# Designing an antibody Fv against SH3BGRL

The target is the adapter protein SH3BGRL: MVIRVYIASSSGSTAIKKKQQDVLGFLEANKIGFEEKDIAANEENRKWMRENVPENSRPATGYPLPPQIFNESQYRGDYDAFFEARENNAVYAFLGLTAPPGSKEAEVQAKQQA

The starting Fv, numbered sequentially along each chain: VH: EVQLVESGGGLVQPGGSLRLSCAASGFTFSIHKMHWVRQAPGKGLEWVGWIRASTGDTNYADSVKGRFTISADTSKNTAYLQMNSLRAEDTAVYYCARSSFLIDNSNNVVEVADYWGQGTLVTVSS VL: DIQMTQSPSSLSASVGDRVTITCRASQDIKNYLAWYQQKPGKAPKLLIYSADTLQSGVPSRFSGSGSGTDFTLTISSLQPEDFATYYCQQYYSRTLTFGQGTKVEIK

Predicted structure:
């Protein structure tokens, strides 16, 4: 399973840059394998992202903003979904991955299932 | 704990205006869709609209487009429903609700309203 | 907009009965379907989402099934506390819609 994060490498928005950095930094810090998909310079990545974000996750006007997170081709969410998952110690579940044994998320999941 | 408290309901004449508030606590307000849902006396639920404060994105039911506006103040953790040109058929209990990102049995991530306030009554009458 | 039609509009059943409520969408909504329970004077409560996923804390006698346009909520053994009105709701599109509701009365 490959986590794919669609980002804009040349965004003029400080807010978008910070959100992208928070997602990628979390993945790196936790040694979660991922691919970056740049939509700023790559039209095919931009087209694919726009076509594969579900309708109920698209803005009323314009296009979905990066970062957008996929597991392979399965949509996981944007920054807001990631942020909520992190607050709930549920980022691995959000990514469609198994939490590492002994992690806080694995402990929380075991308690909920018991 | 997640809490949503609606306020601002009351009696108003047709053609009048009213602003409802939904005060939120116990969660990061800006990242959730906040919904307004209404229920006329003895009737079913009707979705009015939603806002996501982080982006300012909104959407509305056709029955209220052009008359109602949803806004949010993230510094106060409050969503608002501004209702203008009120009609008798707008008489209802107005609920606010918050969506969460949930994971289903097929391992999909979905966004569904799972926390609700207790509602505030708006009566539009001569 | 996507119209949601529930059947029946109301029903009466005895404690212990199996109760089935149906919901039909005017177009394919995949499994983007939620069920809510509302008791008199109270806010709605989420029971089921994604057609068949039970919300945390909801009793296992509640179950959901269906996809596409036809959906079913089942209460396997009706309890006195299940007196309520039940609503289906699609969240497939950006414009959300509810069914008209099904009132369940226990006799």
């Amino acid at each position: 399973m490959v986590i794919r994060v669609y980002i804009a490498s040349s965004s003029g928005s400080t807010a978008i840059k910070k959100k992208q950095q928070d997602v990628l930094g979390f993945l790196e810090a936790n040694k979660i394998g991922f691919e970056e998909k740049d939509i700023a310079a790559n039209e095919e990545n931009r087209k694919w992202m726009r076509e594969n974000v579900p309708e109920n996750s698209r803005p009323a006007t314009g296009y979905p903003l990066p970062p957008q997170i996929f597991n392979e081709s399965q949509y996981r969410g944007d920054y807001d979904a990631f942020f909520e998952a992190r607050e709930n110690n549920a980022v691995y579940a959000f990514l469609g991955l198994t939490a590492p044994p002994g992690s806080k998320e694995a402990e929380v999941q075991a308690k909920q299932q018991a | 704990e997640v809490q949503l408290v609606e306020s601002g309901g009351g009696l108003v004449q047709p053609g009048g205006s009213l602003r409802l508030s939904c005060a939120a606590s116990g969660f990061t307000f800006s990242i959730h869709k906040m919904h307004w849902v209404r229920q006329a006396p003895g009737k079913g639920l009707e979705w009015v609209g939603w806002i996501r404060a982080s982006t300012g994105d909104t959407n509305y039911a056709d029955s209220v487009k052009g008359r109602f506006t949803i806004s949010a103040d993230t510094s106060k953790n409050t969503a608002y429903l501004q209702m203008n040109s009120l009609r008798a058929e707008d008489t209802a209990v107005y609920y606010c609700a918050r969506s969460s990102f949930l994971i289903d049995n097929s391992n999909n991530v979905v966004e569904v309203a799972d926390y609700w306030g207790q509602g505030t009554l708006v009566t539009v009458s001569s | 907009d996507i119209q949601m039609t529930q059947s029946p509009s109301s029903l009466s059943a005895s404690v212990g009965d199996r109760v089935t409520i149906t919901c039909r969408a005017s177009q394919d909504i995949k499994n983007y379907l939620a069920w809510y329970q509302q008791k008199p004077g109270k806010a709605p409560k989420l029971l089921i989402y994604s057609a068949d996923t039970l919300q945390s804390g909801v009793p296992s006698r509640f179950s959901g099934s269906g996809s596409g346009t036809d959906f079913t909520l089942t209460i396997s053994s009706l309890q006195p506390e299940d007196f309520a009105t039940y609503y289906c709701q699609q969240y497939y599109s950006r414009t959300l819609t509810f069914g008209q509701g099904t009132k369940v009365e226990i006799k």

All structures and binding changes here come from computer prediction, not laboratory measurement.

## 1. VH N107W

Should we worry that VH N107W might wreck binding?

Prediction: Yes, binding is far worse than for the starting design, which remains the current lead.

In CDR-H3, N107 hydrogen-bonds through its backbone to the target's strand residues Q74 and R76. With tryptophan, the complex cannot be modelled reliably. The bulky ring may disturb the loop's fit.

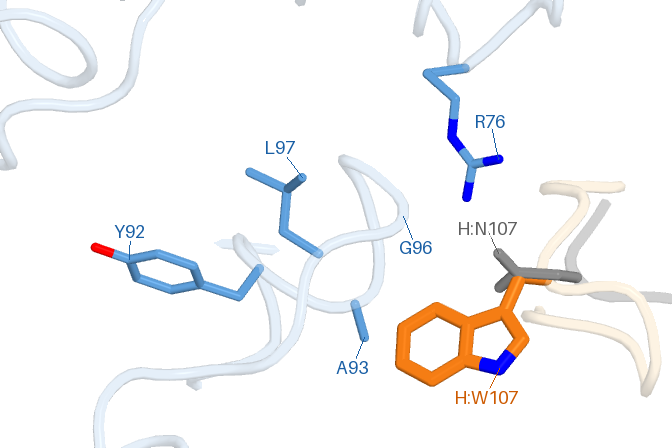
VH N107W near target R76, Y92, A93, G96 and L97, with the old side chain gray, the new one orange and target residues blue. Throughout, dashed lines are the polar contacts of just the one model drawn; the text follows the consensus of the predictions, so the two can differ.

## 2. VH S100Y

Does VH S100Y leave binding unchanged?

Prediction: No, binding drops sharply.

This CDR-H3 serine only grazes target E84, and the tyrosine variant has no dependable binding arrangement. A lightly contacting position may still lack room for a ring.

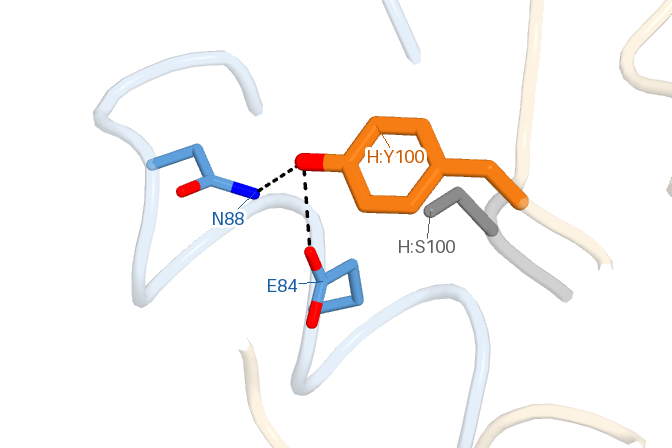
VH S100Y near target E84 and N88.

## 3. VH N107G

Is binding worse or better with VH N107G?

Prediction: Much worse.

Glycine could in principle keep the backbone bonds to target Q74 and R76, yet no convincing complex forms. Since both larger and smaller replacements fare badly, asparagine may help hold the loop in shape.

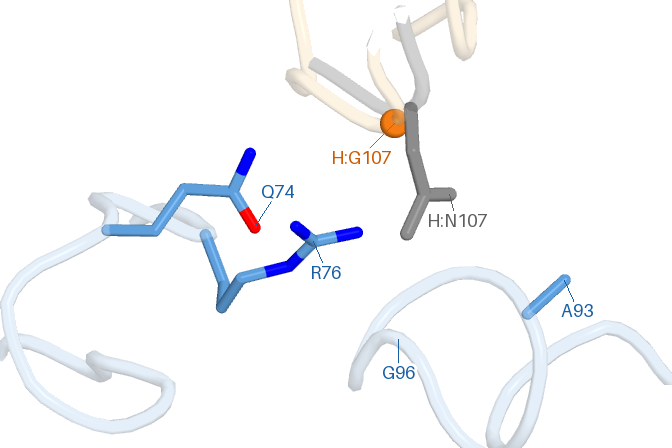
VH N107G near target Q74, R76, A93 and G96.

## 4. VH I31W + VH S106R

Does VH I31W + VH S106R damage binding?

Prediction: It does, severely.

I31 in CDR-H1 rests against the target helix at D80, F83 and E84, while S106 in CDR-H3 brushes target Q74. With both enlarged, the Fv's placement becomes uncertain. Crowding is plausible, but this variant cannot separate the mutations' effects.

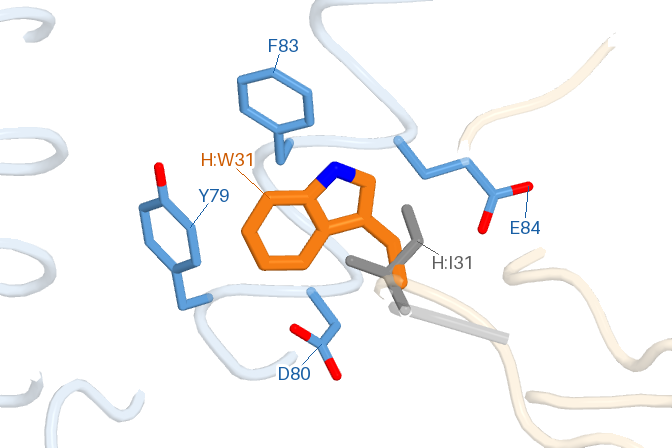
VH I31W near target Y79, D80, F83 and E84.

## 5. VH R52Q

Is VH R52Q harmful or helpful to the complex?

Prediction: Neither; it is roughly neutral, so the current lead stays.

In CDR-H2, a salt bridge to target D80 becomes a hydrogen bond, and VL R94 loses contact with target P59. A neutral polar partner apparently serves D80 about as well as a charged one.

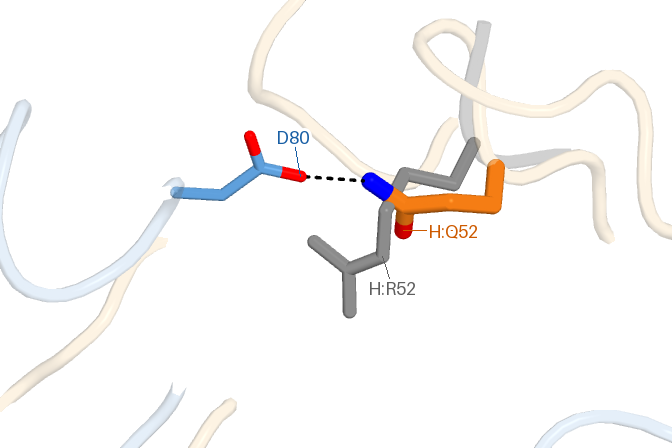
VH R52Q beside target D80.

## 6. VH R98K

Is there reason to fear that VH R98K spoils binding?

Prediction: No, it seems to leave binding alone, and is not kept.

Arginine at the base of CDR-H3 skims target E84; lysine keeps the charge but makes no consistent contact. VH N108 settles against target Q74, while VH T28, I31 and F101 lose some interactions with the target helix, to little net effect.

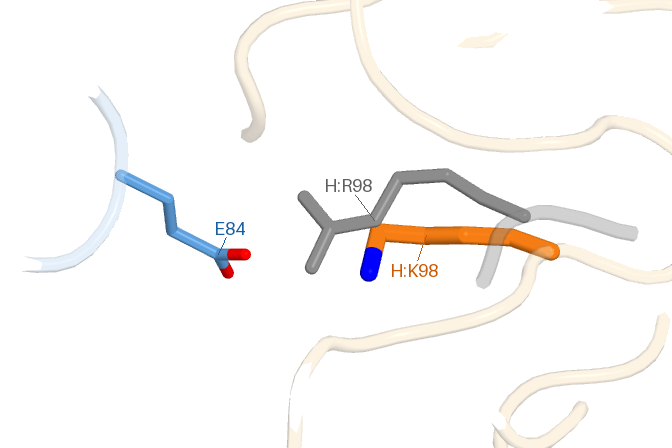
VH R98K near target E84.

## 7. VL Y92N

Does binding stay the same with VL Y92N?

Prediction: No, binding goes up, and this variant becomes the current lead.

Both side chains at this CDR-L3 position only brush target E55 and N56, so the contacts do not explain the gain. A smaller residue may sit more easily beside this polar patch.

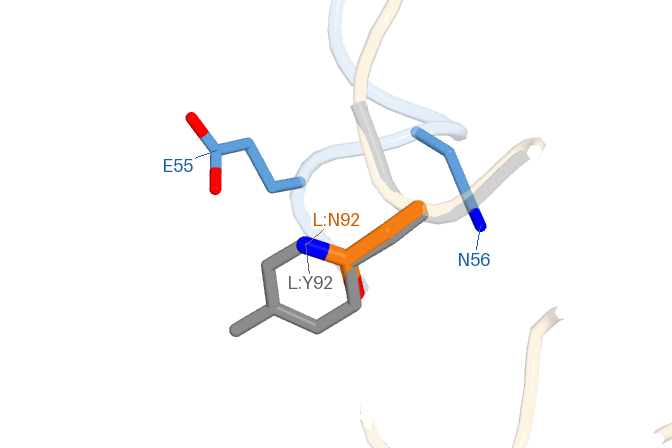
VL Y92N near target E55 and N56.

## 8. VH K33H

Does VH K33H make binding worse or better?

Prediction: Far worse.

K33 in CDR-H1 hydrogen-bonds to the backbone of target N56 in the starting design, though it only grazes that residue in the current lead. Histidine yields no reliable complex. Its shorter, mostly uncharged ring may be unable to replace lysine's reach and charge.

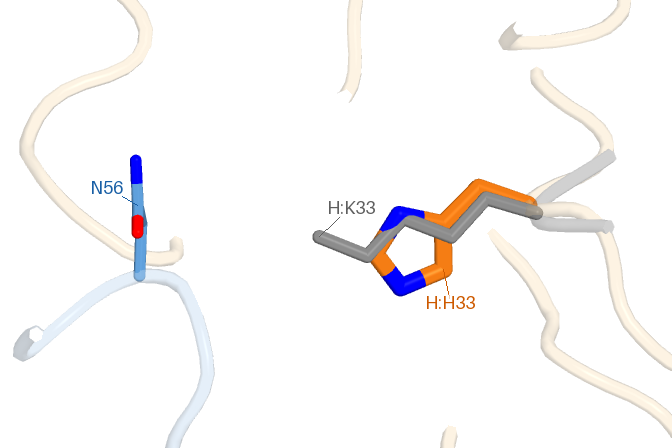
VH K33H near target N56.

## 9. VH F101Y

Does binding suffer with VH F101Y?

Prediction: It doesn't; binding improves, and F101Y joins VL Y92N in the current lead.

Either ring in CDR-H3 lies against target D80, A81 and E84, with a backbone hydrogen bond to E84. Elsewhere, VH D57 and N59 gain contacts with the target's P59–A60 loop, while VH H32 and VL R94 lose some of theirs. The hydroxyl may suit the acidic surroundings, though it makes no evident new bond.

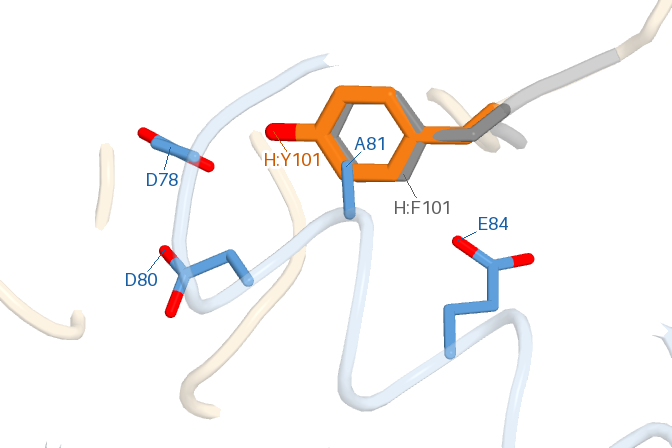
VH F101Y near target D78, D80, A81 and E84.

## 10. VH I31L

Does VH I31L harm or help the complex?

Prediction: It harms it greatly.

Leucine still meets target D80, F83 and E84. However, VH T28 leaves target F83, VH R52 loses its salt bridge to D80, and VL Y32 leaves target N56, although VL R94 gains contact with target A60. Isoleucine's particular shape may seat the whole Fv, which would also fit the result for the pair containing I31W.

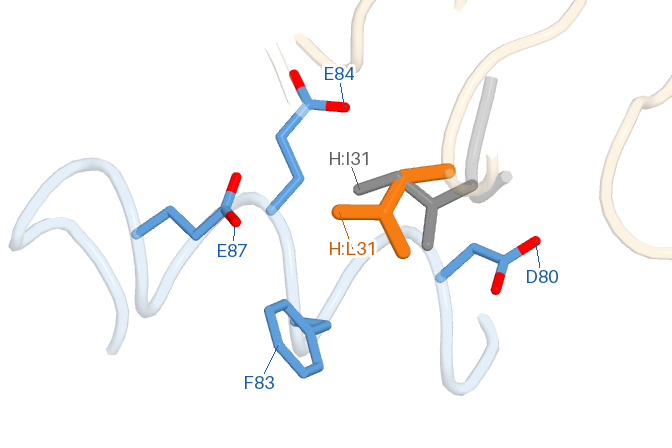
VH I31L near target D80, F83, E84 and E87.

## 11. VH I103E

Should we be concerned that VH I103E might ruin binding?

Prediction: Yes, binding worsens drastically.

I103 in CDR-H3 nestles against target A93, and glutamate leaves the complex poorly defined. A charge is probably costly on this nonpolar patch.

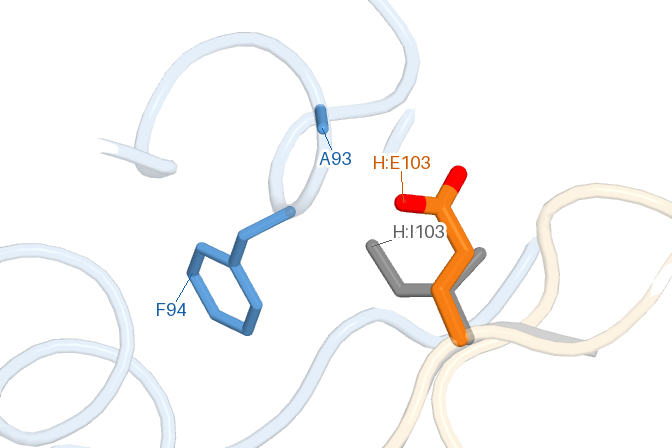
VH I103E, laid onto the earlier design's pose, near target A93 and F94.

## 12. VH N108R

Is binding unchanged by VH N108R?

Prediction: Yes, essentially, so the current lead stays.

This CDR-H3 position trades a hydrogen bond to target Q74 for glancing contact with Q74 and R76. VH H32 and VL R94 gain contacts, while VH R52 and D57 lose theirs with target D80 and the P59–A60 loop. These shifts may offset each other.

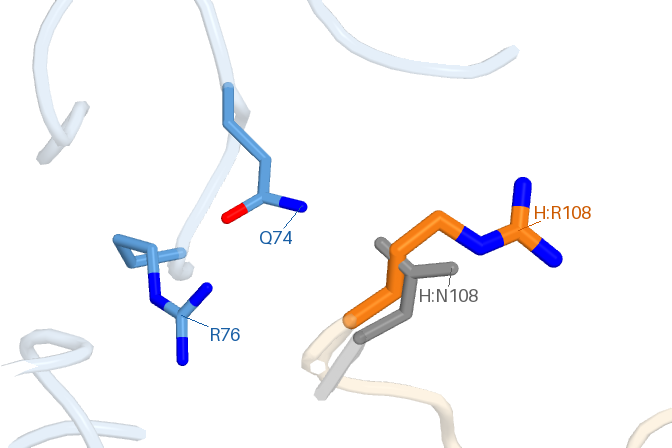
VH N108R near target Q74 and R76.

## 13. VL Y32E

Is binding weaker or stronger with VL Y32E?

Prediction: Much weaker.

The CDR-L1 tyrosine leans against target N56, whereas glutamate finds no lasting partner. VH R52, VH N59 and VL R94 also lose contacts. Losing the ring's broad surface probably hurts, and nearby target E55 may repel the new charge.

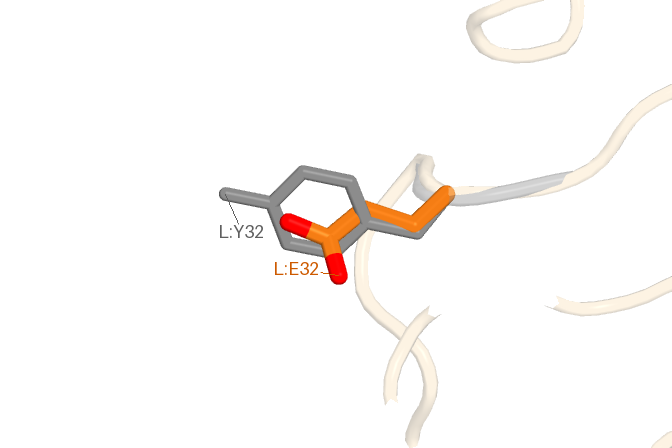
VL Y32E, with the old binder laid onto the new pose and no target residue close enough to draw.

## 14. VH S106N

Does VH S106N impair binding?

Prediction: It doesn't; binding is stable, and the current lead stays.

Serine and asparagine both just skim target Q74. This peripheral position seems to tolerate a modest polar swap.

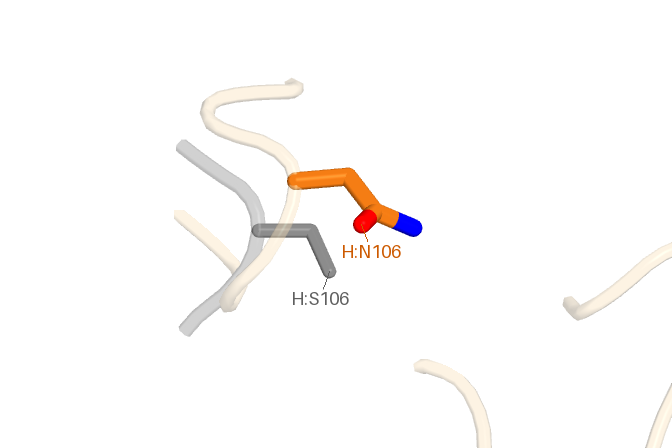
VH S106N, with no target residue close enough to draw.

## 15. VL N92Y

Is VL N92Y harmful or helpful?

Prediction: Harmful, so asparagine stays.

The restored tyrosine, like asparagine, only grazes target E55 and N56. VH K33 regains its hydrogen bond to the N56 backbone, but VL Y32 loses contact with N56. The larger ring may unsettle its neighbours, consistent with variant 7.

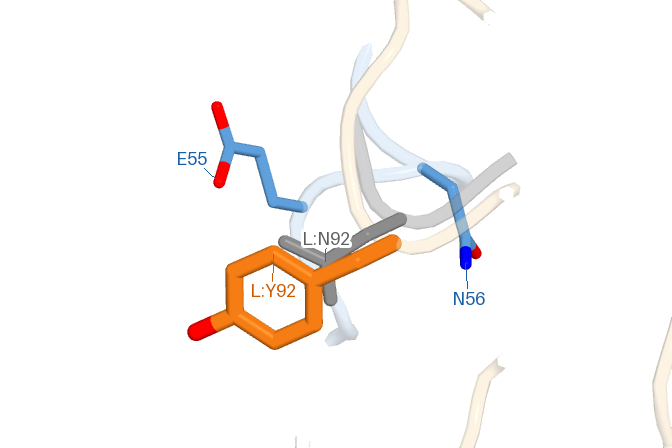
VL N92Y near target E55 and N56.

## 16. VH T55I + VH N108R

Should we worry that VH T55I + VH N108R might undermine binding?

Prediction: No, the pair should enhance it, and both mutations enter the current lead.

In CDR-H2, T55 has no consistent target contact, while isoleucine just reaches target K19. R108 again trades the Q74 hydrogen bond for light contact with Q74 and R76. VH R52 adds a salt bridge to target D78, VH H32 meets E84, and VH K33 bonds to the N56 backbone. Meanwhile, VH Y101 loses its backbone bond to target E84, and VH V109 leaves F94.

N108R alone was neutral, so T55I appears to make the difference, perhaps by repositioning CDR-H2. Whether it would help without R108 is untested.

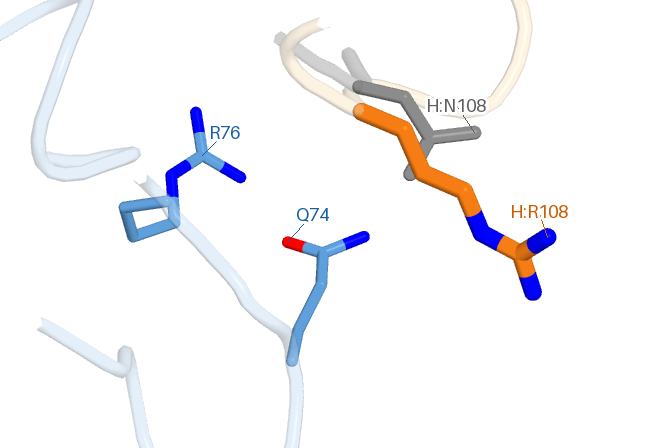
VH N108R, from the paired variant, near target Q74 and R76.

## The resulting design

The best design overall carries VH T55I + VH F101Y + VH N108R + VL Y92N. It is predicted to bind far better than the starting Fv, with a confidently modelled interface.

Its sequence is: VH: EVQLVESGGGLVQPGGSLRLSCAASGFTFSIHKMHWVRQAPGKGLEWVGWIRASIGDTNYADSVKGRFTISADTSKNTAYLQMNSLRAEDTAVYYCARSSYLIDNSNRVVEVADYWGQGTLVTVSS VL: DIQMTQSPSSLSASVGDRVTITCRASQDIKNYLAWYQQKPGKAPKLLIYSADTLQSGVPSRFSGSGSGTDFTLTISSLQPEDFATYYCQQYNSRTLTFGQGTKVEIK

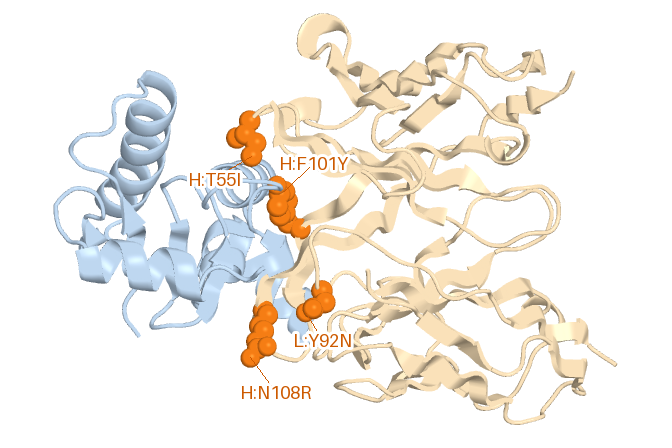
The final complex, with the target pale blue, the binder pale orange and the side chains that differ from the start as orange spheres.

## What SH3BGRL wants from a binder

On the target helix spanning D80 to E87, the predictions favor isoleucine at VH 31 and tyrosine at VH 101, with VH T28 and H32 alongside. The acidic D78 and D80 pair with VH R52, although glutamine was tolerated there, and VH S54 also bonds to D80.

Around target N56, they favor lysine at VH 33, tyrosine at VL 32 and asparagine over tyrosine at VL 92. The backbone of VL Y91 bonds to N56, while VL R94 and VH D57 and N59 hold the surrounding stretch from E55 to A60.

At target Q74 and R76, they favor keeping VH N107 and its backbone bonds, with nonpolar VH I103 against nearby A93. VH 106 and 108 are more forgiving, and isoleucine is favored at VH 55, at least alongside R108.

They argue against large rings at VH 100 or 107, glycine at VH 107, histidine at VH 33, and glutamate at VH 103 or VL 32. Even the conservative change to leucine at VH 31 carries a large predicted cost.